# Mutating a nanobody against a Desulfocapsaceae cupin domain

The starting design was a 116-residue nanobody modelled against a cupin domain-containing protein from Desulfocapsaceae, possibly one domain of a longer chain. All structures and effects on binding described here were computed, not measured.

Target: MDTWTRKSGYDTCLQAASDQLNASGTEVHLIRFRDGKFCHFHKTTTEFFHFTKGIGRVVLNGEEQPLYPGTSLVIKSYDVHTFMNDSDEELLEAVMVKVNTHPQDTFVCDPPNRNLPKDGFFLR

Starting nanobody: QVQLQESGGGLVQAGGSLRLSCVASGRIPSTSVMVWFRQAPGKERKFVAAIKLETTFYAESVKGRFTISRDNAKNTVHLQMNSLKPEDTAVYYCHSWDETIRKGYWGKGTQVTVSS

The predicted pose of the binder on its target:
Amino acid sequence: MDTWTRKSGYDTCLQAASDQLNASGTEVHLIRFRDGKFCHFHKTTTEFFHFTKGIGRVVLNGEEQPLYPGTSLVIKSYDVHTFMNDSDEELLEAVMVKVNTHPQDTFVCDPPNRNLPKDGFFLR
Amino acid sequence: QVQLQESGGGLVQAGGSLRLSCVASGRIPSTSVMVWFRQAPGKERKFVAAIKLETTFYAESVKGRFTISRDNAKNTVHLQMNSLKPEDTAVYYCHSWDETIRKGYWGKGTQVTVSS
């Protein structure tokens, strides 16, 4: 249960698998973002996040949203998203629930993995 | 169609204080999350402080020194910055996030420079 899987810019730790939940395609993970900065989307998976520690943000379909303890967030299939950790001293942490998930359902945005625009006045 | 305008930046000696203000030119729901970010030269933009209703959040590096506050009647958010350090030098941006429509608005930023 305490085995962390390293991914691009973040780590996950499976807490409950589909068979434990008696719900196909459903998993519960802990997630911790080192820097995040991995733009991607899913074709079938919906993700629910409840943030528990740290300060950060997400760019979700081009809109930047702040993340802080107590923030809840749903990322639907085909939502393009990039998380960013804004703390130098701690990880950005959440509980993540995946539904309708299956292996290899993570697709890198094209162009791949972008930093936020430098000037902070982003997409216009 | 909200526009945000920051003011109150400037040059200040280390240990000094500044008060930033952010005025919105359109309607901002009282339930919106108001946020201050900052971006130092050559670095990524970073979260500083946020307020939602009466609940406040601060980056660890500014806790105890900065205070965010909101005046809904004046459509204004403030950042009181005390005990300023050279590391606080940055452009400070105001951001409004409307959770209901999932829309964010950004100000143009105000420069804060803290000299030693």
């Amino acid at each position: 249960m305490d085995t962390w899987t390293r991914k691009s810019g973040y780590d996950t730790c499976l807490q409950a698998a589909s068979d434990q939940l008696n719900a196909s395609g459903t998993e519960v993970h802990l997630i911790r973002f080192r820097d995040g900065k991995f733009c991607h989307f899913h074709k079938t998976t919906t993700e629910f996040f409840h943030f528990t520690k740290g300060i950060g943000r997400v760019v979700l379909n081009g809109e930047e949203q702040p993340l802080y303890p107590g923030t809840s967030l749903v990322i639907k299939s085909y939502d393009v998203h990039t998380f960013m950790n804004d703390s130098d001293e701690e990880l950005l942490e959440a509980v993540m629930v995946k539904v309708n998930t299956h292996p290899q359902d993570t697709f890198v945005c094209d162009p791949p993995n972008r930093n936020l625009p430098k000037d902070g006045f982003f997409l216009r | 169609q909200v526009q945000l305008q920051e003011s109150g930046g400037g040059l200040v000696q280390a240990g000094g204080s500044l008060r930033l203000s952010c005025v919105a030119s359109g309607r901002i729901p009282s339930t919106s999350v108001m946020v201050w970010f900052r971006q130092a030269p050559g670095k990524e933009r970073k979260f500083v402080a946020a307020i939602k209703l009466e609940t406040t959040f601060y980056a660890e590096s500014v806790k105890g020194r900065f205070t965010i506050s909101r005046d809904n009647a004046k459509n204004t958010v403030h950042l009181q910055m005390n005990s300023l350090k050279p590391e606080d030098t940055a452009v400070y941006y105001c951001h409004s996030w409307d959770e209901t429509i999932r829309k964010g608005y950004w100000g143009k930023g105000t420069q804060v420079t803290v000299s030693s």

Residues are numbered sequentially along each chain, without an antibody numbering scheme.

The nanobody sat against the target strand running from E63 to L67 and the loops nearby, using both its CDRs and its framework. CDR3 lay along that strand, while binder V33 and V35 in CDR1 rested on target Y68 and P66, respectively, and binder F57 in CDR2 covered target Y68 and P69. In the framework, binder F47 lay against target I55, P66 and D86, and binder E44, R45 and K46 formed salt bridges with target K37, E64 and D88, in that order.

Each round mutated the parent sequence, meaning the best design up to that point, and was judged against it.

## Round 1: W97T

Binder W97, in CDR3, lay across target E63, E64, Q65 and P66. The threonine variant was predicted to associate far less readily than the parent sequence, and was dropped. It had no reliable pose from which to read contacts. A small threonine probably could not cover the length of strand that the broad indole ring had spanned.

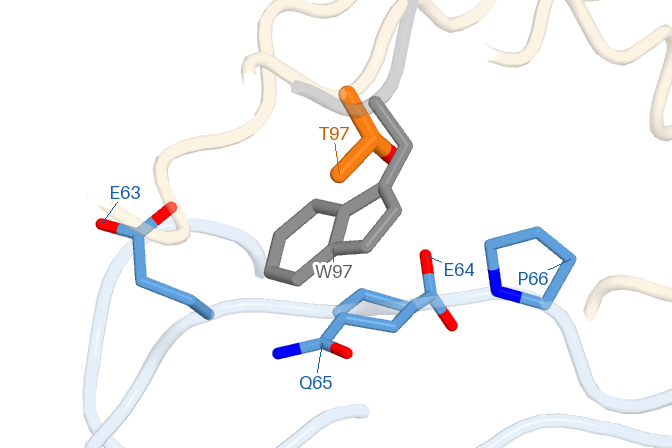
W97T beside target E63, E64, Q65 and P66, with the old side chain gray, the new one orange and target residues blue. The close-ups each come from a single predicted structure, whose polar contacts are dashed; the text counts only contacts that most of the models share.

## Round 2: F57T

Binder F57 rested on the target loop residues Y68 and P69. In predicted binding, the parent sequence held a large advantage over F57T. The variant could not be placed with confidence. Tyrosine and proline rings both stack well against an aromatic face, which threonine lacks, and that was the likely cost.

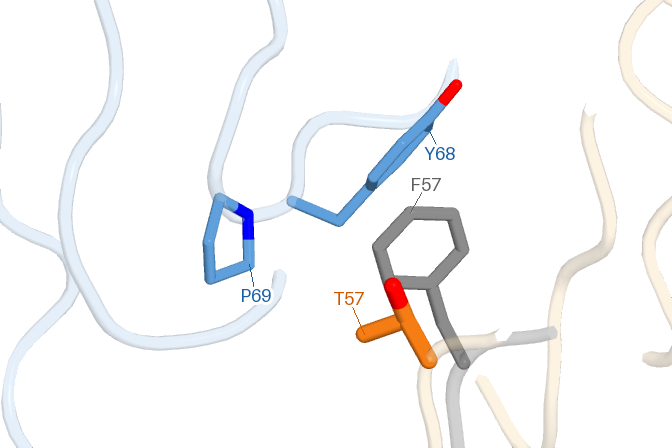
F57T with target Y68 and P69.

## Round 3: G104H

Binder G104, in CDR3, hydrogen-bonded through its backbone to target E63. With histidine there, the complex was expected to be much less stable, and the mutation was discarded. No dependable binding geometry emerged. Glycine may have allowed a close approach or a backbone shape that a side chain would disturb.

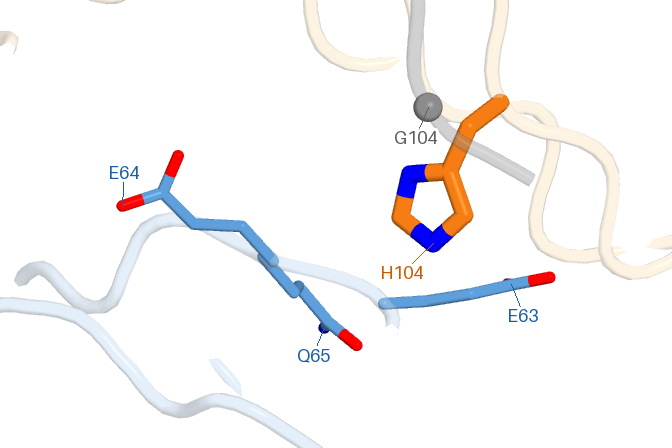
G104H with target E63, E64 and Q65.

## Round 4: Y58R

Binder Y58, in CDR2, only grazed target I55. The computed verdict on Y58R was roughly neutral, so the parent sequence stayed. Arginine was just as peripheral. Elsewhere, binder F37 and E44 gained packing and a salt bridge, respectively, with target R57, while binder E60 came near the like-charged target E90. These shifts brought no apparent net benefit.

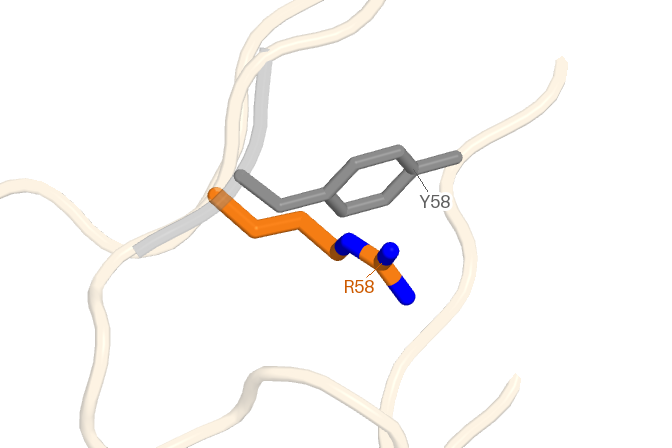
Y58R, with no target residue close enough to be drawn.

## Round 5: K103E and G104D

Binder K103 formed a salt bridge with target E63, the residue also held by the backbone of binder G104. The prediction for the pair was far poorer binding, and neither was kept. The variant's placement was uncertain. Two new carboxylates beside target E63 and E64 would plausibly be repelled, though losing the glycine might have been enough by itself.

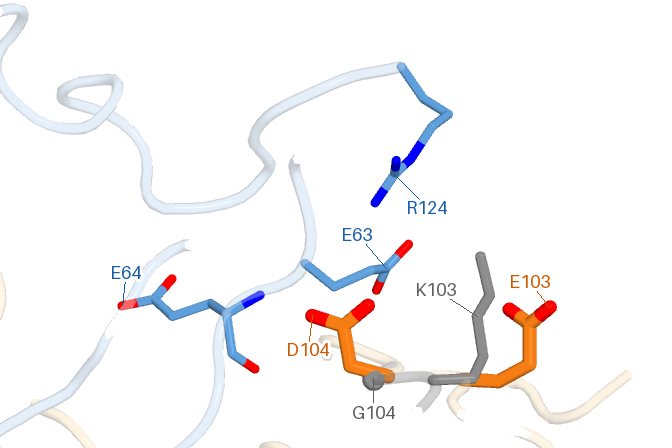
K103E and G104D laid onto the parent's pose, with target E63, E64 and R124.

## Round 6: V33L and F57V

Binder V33 and F57 both touched target Y68, and F57 also reached target P69. Together, V33L and F57V were predicted to be highly detrimental to binding, and were set aside. No trustworthy pose was found. Removing the aromatic ring could account for this, as in round 2, so the effect of V33L remained unknown.

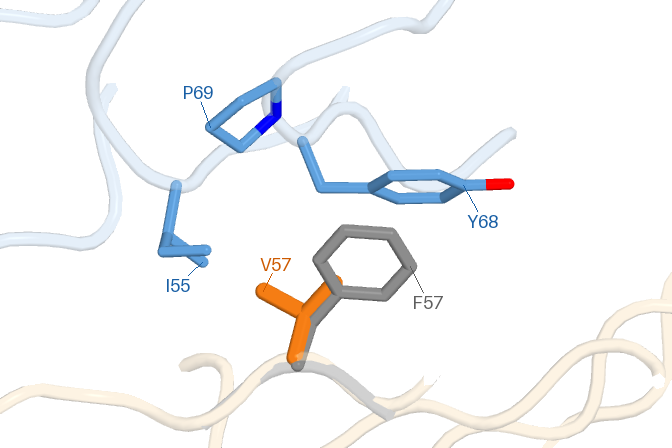
F57V laid onto the parent's pose, with target I55, Y68 and P69.

## Round 7: F57M and R102L

Binder F57 covered target Y68 and P69, whereas binder R102, in CDR3, merely brushed target E63. The double mutant was predicted to associate less readily than the parent sequence, which was retained. Its pose was unresolved. The loss was smaller than with threonine or valine at position 57, perhaps because methionine partly replaced the ring's nonpolar surface, but R102L confounded the comparison.

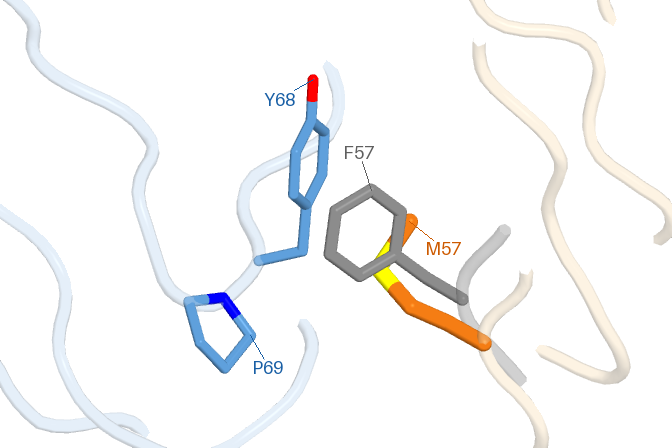
F57M with target Y68 and P69.

## Round 8: G104V

This mutation put a branched, nonpolar side chain on binder G104, whose backbone bonded to target E63. The computed comparison strongly favored the parent sequence. The variant found no convincing position on the target. Since valine is uncharged, crowding or backbone strain seemed a likelier cause than electrostatics.

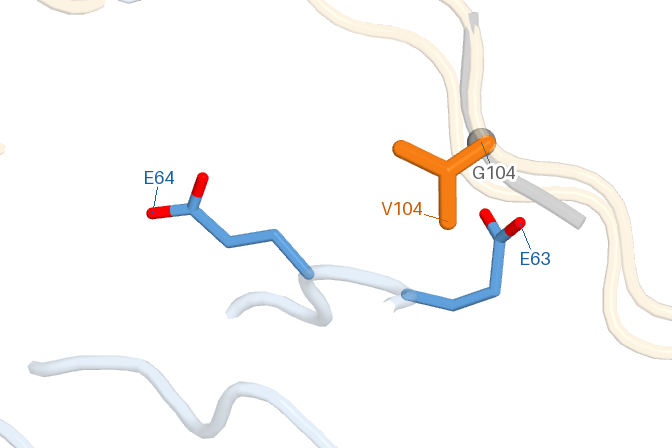
G104V laid onto the parent's pose, with target E63 and E64.

## Round 9: G104T

Threonine, shaped like valine but bearing a hydroxyl, replaced binder G104 at its backbone contact with target E63. The complex was expected to be less stable, and glycine stayed. The pose was again uncertain. The penalty was milder than valine's, possibly because a hydroxyl suited the acidic surroundings better than a methyl group.

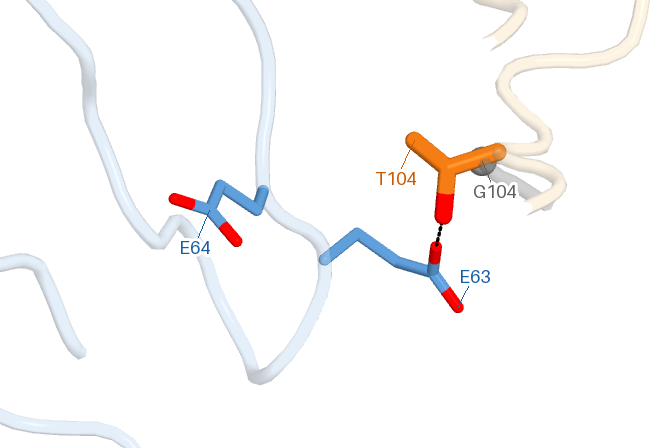
G104T with target E63 and E64.

## Round 10: M34P and H95Q

Binder M34, in CDR1, had no consistent target contact, and binder H95, in CDR3, hydrogen-bonded to the backbone of target E64. The computed verdict was a large gain, and the double mutant became the parent sequence.

Binder Q95 kept the hydrogen bond, and P34 still made no lasting contact. Binder F37 settled against target R57, and the backbone of binder S61 bonded to target D88. Meanwhile, binder K46 lost its salt bridge to target D88, and binder E60 approached target E90. Glutamine's flexible amide may have met the strand more comfortably, or proline may have stiffened the base of CDR1. Neither mutation was tested alone, so the credit belonged to the pair.

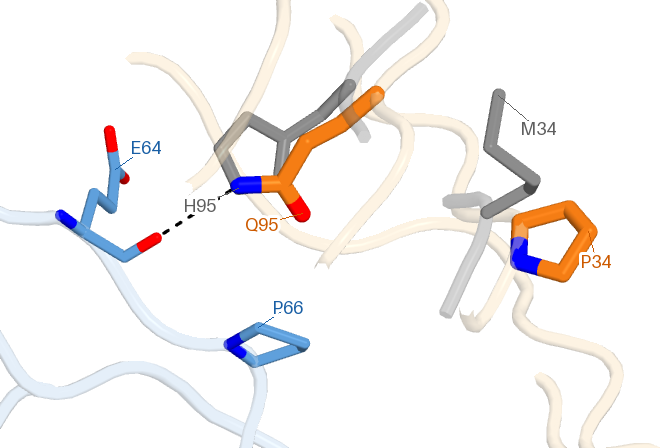
M34P and H95Q with target E64 and P66.

## Round 11: K52P

In the new parent sequence, binder K52 of CDR2 leaned on target Y68. Predicted binding was essentially unaffected by K52P, which was not adopted. Proline kept that contact, suggesting that it needed no positive charge. Hydrogen bonds from binder S61 to target D88 and from binder E99 to target Y68 disappeared without evident cost.

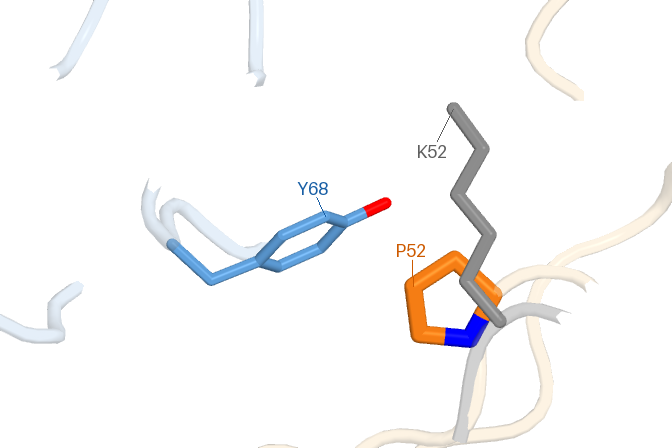
K52P with target Y68.

## Round 12: Y58F

This mutation removed the hydroxyl from binder Y58, which lay at the fringe of target I55. It was predicted to be about neutral for binding, and tyrosine remained. Phenylalanine made the same glancing contact, and binder S61 lost a hydrogen bond to target D88. As in round 4, position 58 seemed too marginal to matter much.

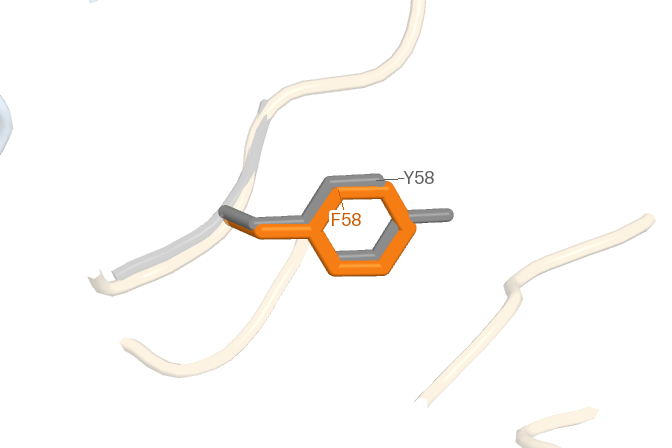
Y58F, with no target residue near enough to be shown.

## Round 13: A59R

Binder A59, in CDR2, scarcely reached target I55. The arginine variant was predicted to associate more readily and became the parent sequence. R59 packed against target I55 and D88 and formed a salt bridge with D88, while the backbone of binder E60 gained a hydrogen bond to the same aspartate. Arginine probably suited the site because its long stem could lie on the isoleucine while its positive tip met the acidic loop.

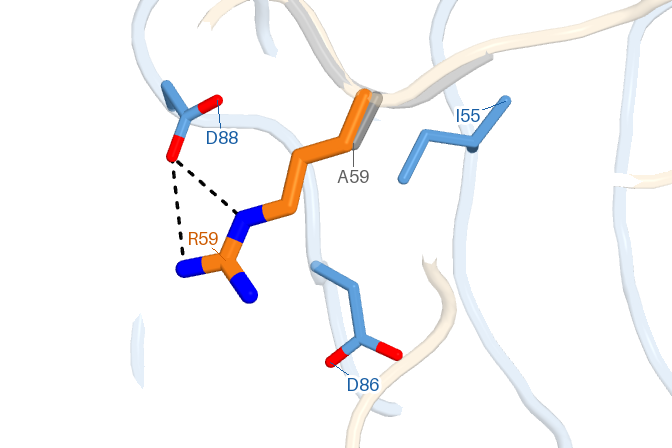
A59R with target I55, D86 and D88.

## Round 14: R59S and K103L

Binder R59 lay on target I55 and paired with target D88, while binder K103 paired with target E63. Predicted binding favored the parent sequence over this double mutant. Both salt bridges vanished, leaving S59 and L103 in only faint contact. Binder K52 also left target Y68, and binder E60 lost hydrogen bonds to the backbone of target E89 and E90. Either missing positive charge could have contributed.

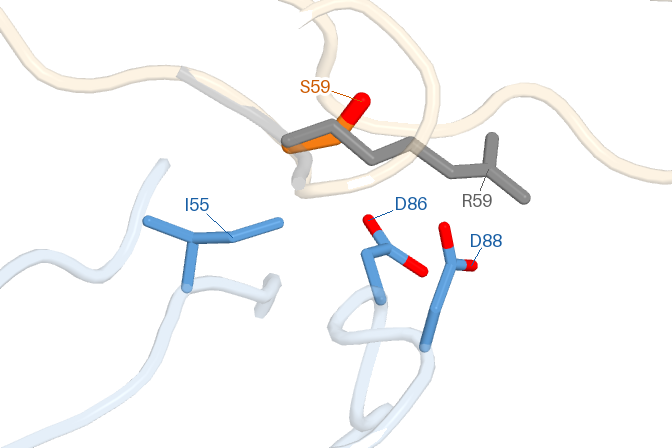
R59S with target I55, D86 and D88.

## Round 15: R59A and T100D

Binder R59 held target I55 and D88, whereas binder T100, in CDR3, had no regular partner. With both mutations, the complex was expected to be less stable, and they were rejected. A59 hardly touched target I55, D100 found no steady contact, and binder R102 gained a hydrogen bond to the backbone of target V74. Undoing round 13 was the simplest explanation, although an effect of T100D could not be excluded.

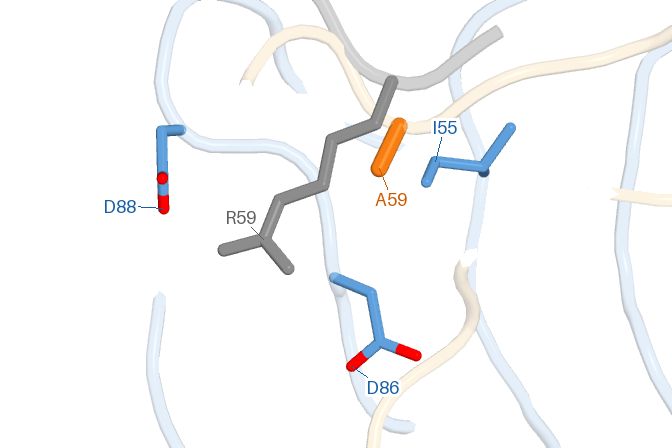
R59A with target I55, D86 and D88.

## Round 16: R102V

Binder R102 skimmed target E63 and V74. The computed verdict on R102V was close to neutral, and the parent sequence stood. Valine made similarly light contact with target E63 and Q65. Despite the acidic surface nearby, this arginine's charge appeared to contribute little.

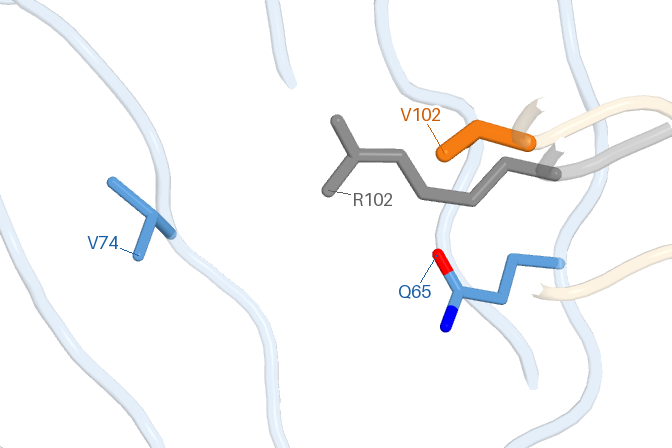
R102V with target Q65 and V74.

## Round 17: R59S and R102D

Binder R59 engaged target I55 and D88, while binder R102 sat loosely by target E63 and V74. The prediction was poorer binding, so neither mutation was carried forward. S59 lost the salt bridge, and D102 only brushed target E63. Binder E60 lost its packing and backbone bond with target D88, though binder F37 gained contact with target P66. Losing R59 was the likely cause, but a new acid near target E63 may have added to it.

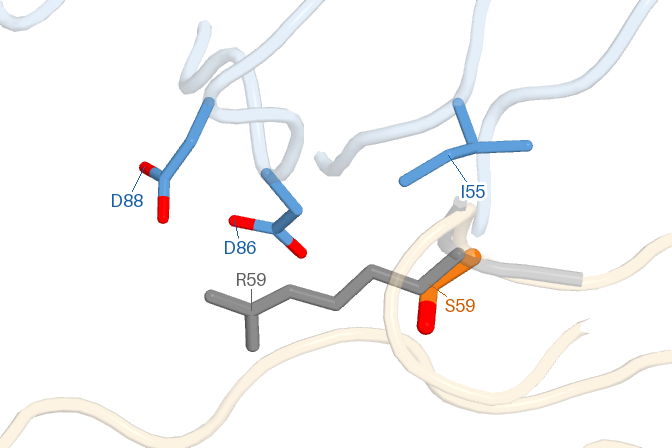
R59S alongside target I55, D86 and D88.

## Round 18: F57L and G104T

Binder F57 lay over target Y68 and P69, and the backbone of binder G104 held target E63. The combination was predicted to be strongly detrimental to binding and was dropped.

L57 still touched both partners, and T104 kept the backbone bond and added another hydrogen bond to target E63. However, binder V33 and K52 lost target Y68, which binder W97 now touched, and binder R59 left target I55 and bonded to the backbone of target D86. The interface appeared to have shifted, so the contacts surviving at the mutated positions were a poor guide to its overall fit.

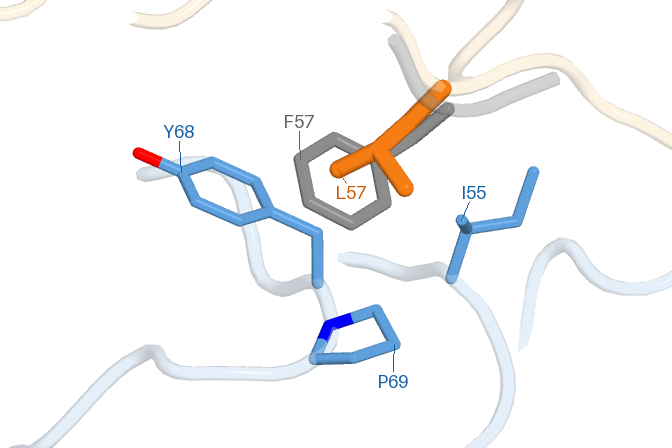
F57L with target I55, Y68 and P69.

## Round 19: F57A and G104D

These mutations removed the ring of binder F57 from target Y68 and P69 and added an acid at binder G104, whose backbone bonded to target E63. The variant was predicted to associate far less readily than the parent sequence and was not kept.

A57 touched only target Y68, which also met binder F47 and A50 but lost binder K52. D104 retained the backbone bond and gained a hydrogen bond to the backbone of target E64, but pressed its charge against target E63. Binder E60 lost hydrogen bonds to target D88. Lost ring packing and charge repulsion probably outweighed the new contacts, in proportions that could not be separated.

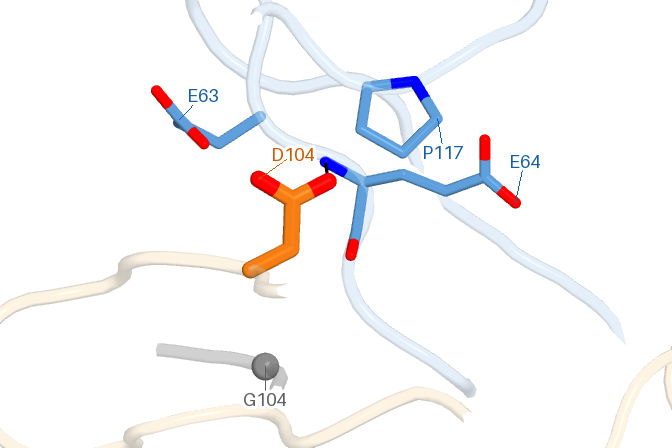
G104D with target E63, E64 and P117.

## The resulting design

The best design came from round 13 and carried M34P, H95Q and A59R. It was predicted to bind far better than the starting nanobody, with a confidently modelled interface.

Final nanobody: QVQLQESGGGLVQAGGSLRLSCVASGRIPSTSVPVWFRQAPGKERKFVAAIKLETTFYRESVKGRFTISRDNAKNTVHLQMNSLKPEDTAVYYCQSWDETIRKGYWGKGTQVTVSS

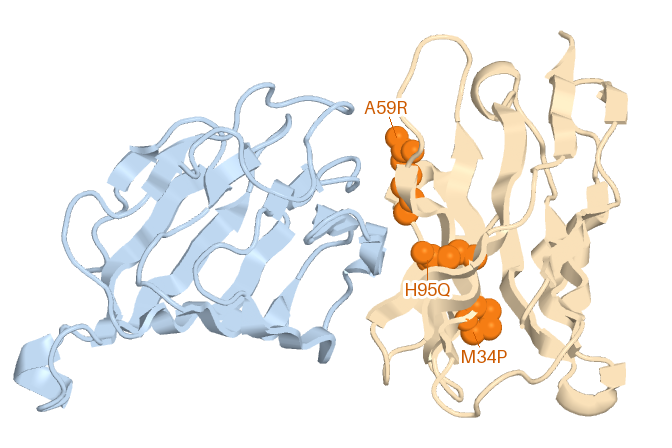
The whole final complex, with the target pale blue, the binder pale orange and the side chains that differ from the start as orange spheres.

## What the predictions favor against this target

The predictions favored aromatic side chains at two binder positions: W97 over target Q65 and P66, and F57 over target Y68 and P69. Threonine at either was very costly, and no variant lacking F57 matched its parent. Binder V35 and F47 also packed on target P66, but were never varied.

Along the acidic target strand, the predictions favored glycine at binder position 104, with its backbone bonded to target E63. Every variant with a side chain there fared worse, even when that bond survived. Binder K103 supplied a complementary charge, although its value was never isolated. Binder Q95 bonded to the backbone of target E64 and was supported only together with P34.

At target I55 and the acidic loop around target D88, the predictions favored a long, positive side chain, supplied by binder R59. Binder positions 52, 58 and 102 tolerated the single mutations tried but gained nothing from them. The changes to avoid were shrinking W97 or F57, shortening R59 and adding bulk at G104, with new acids facing target E63 a further likely liability.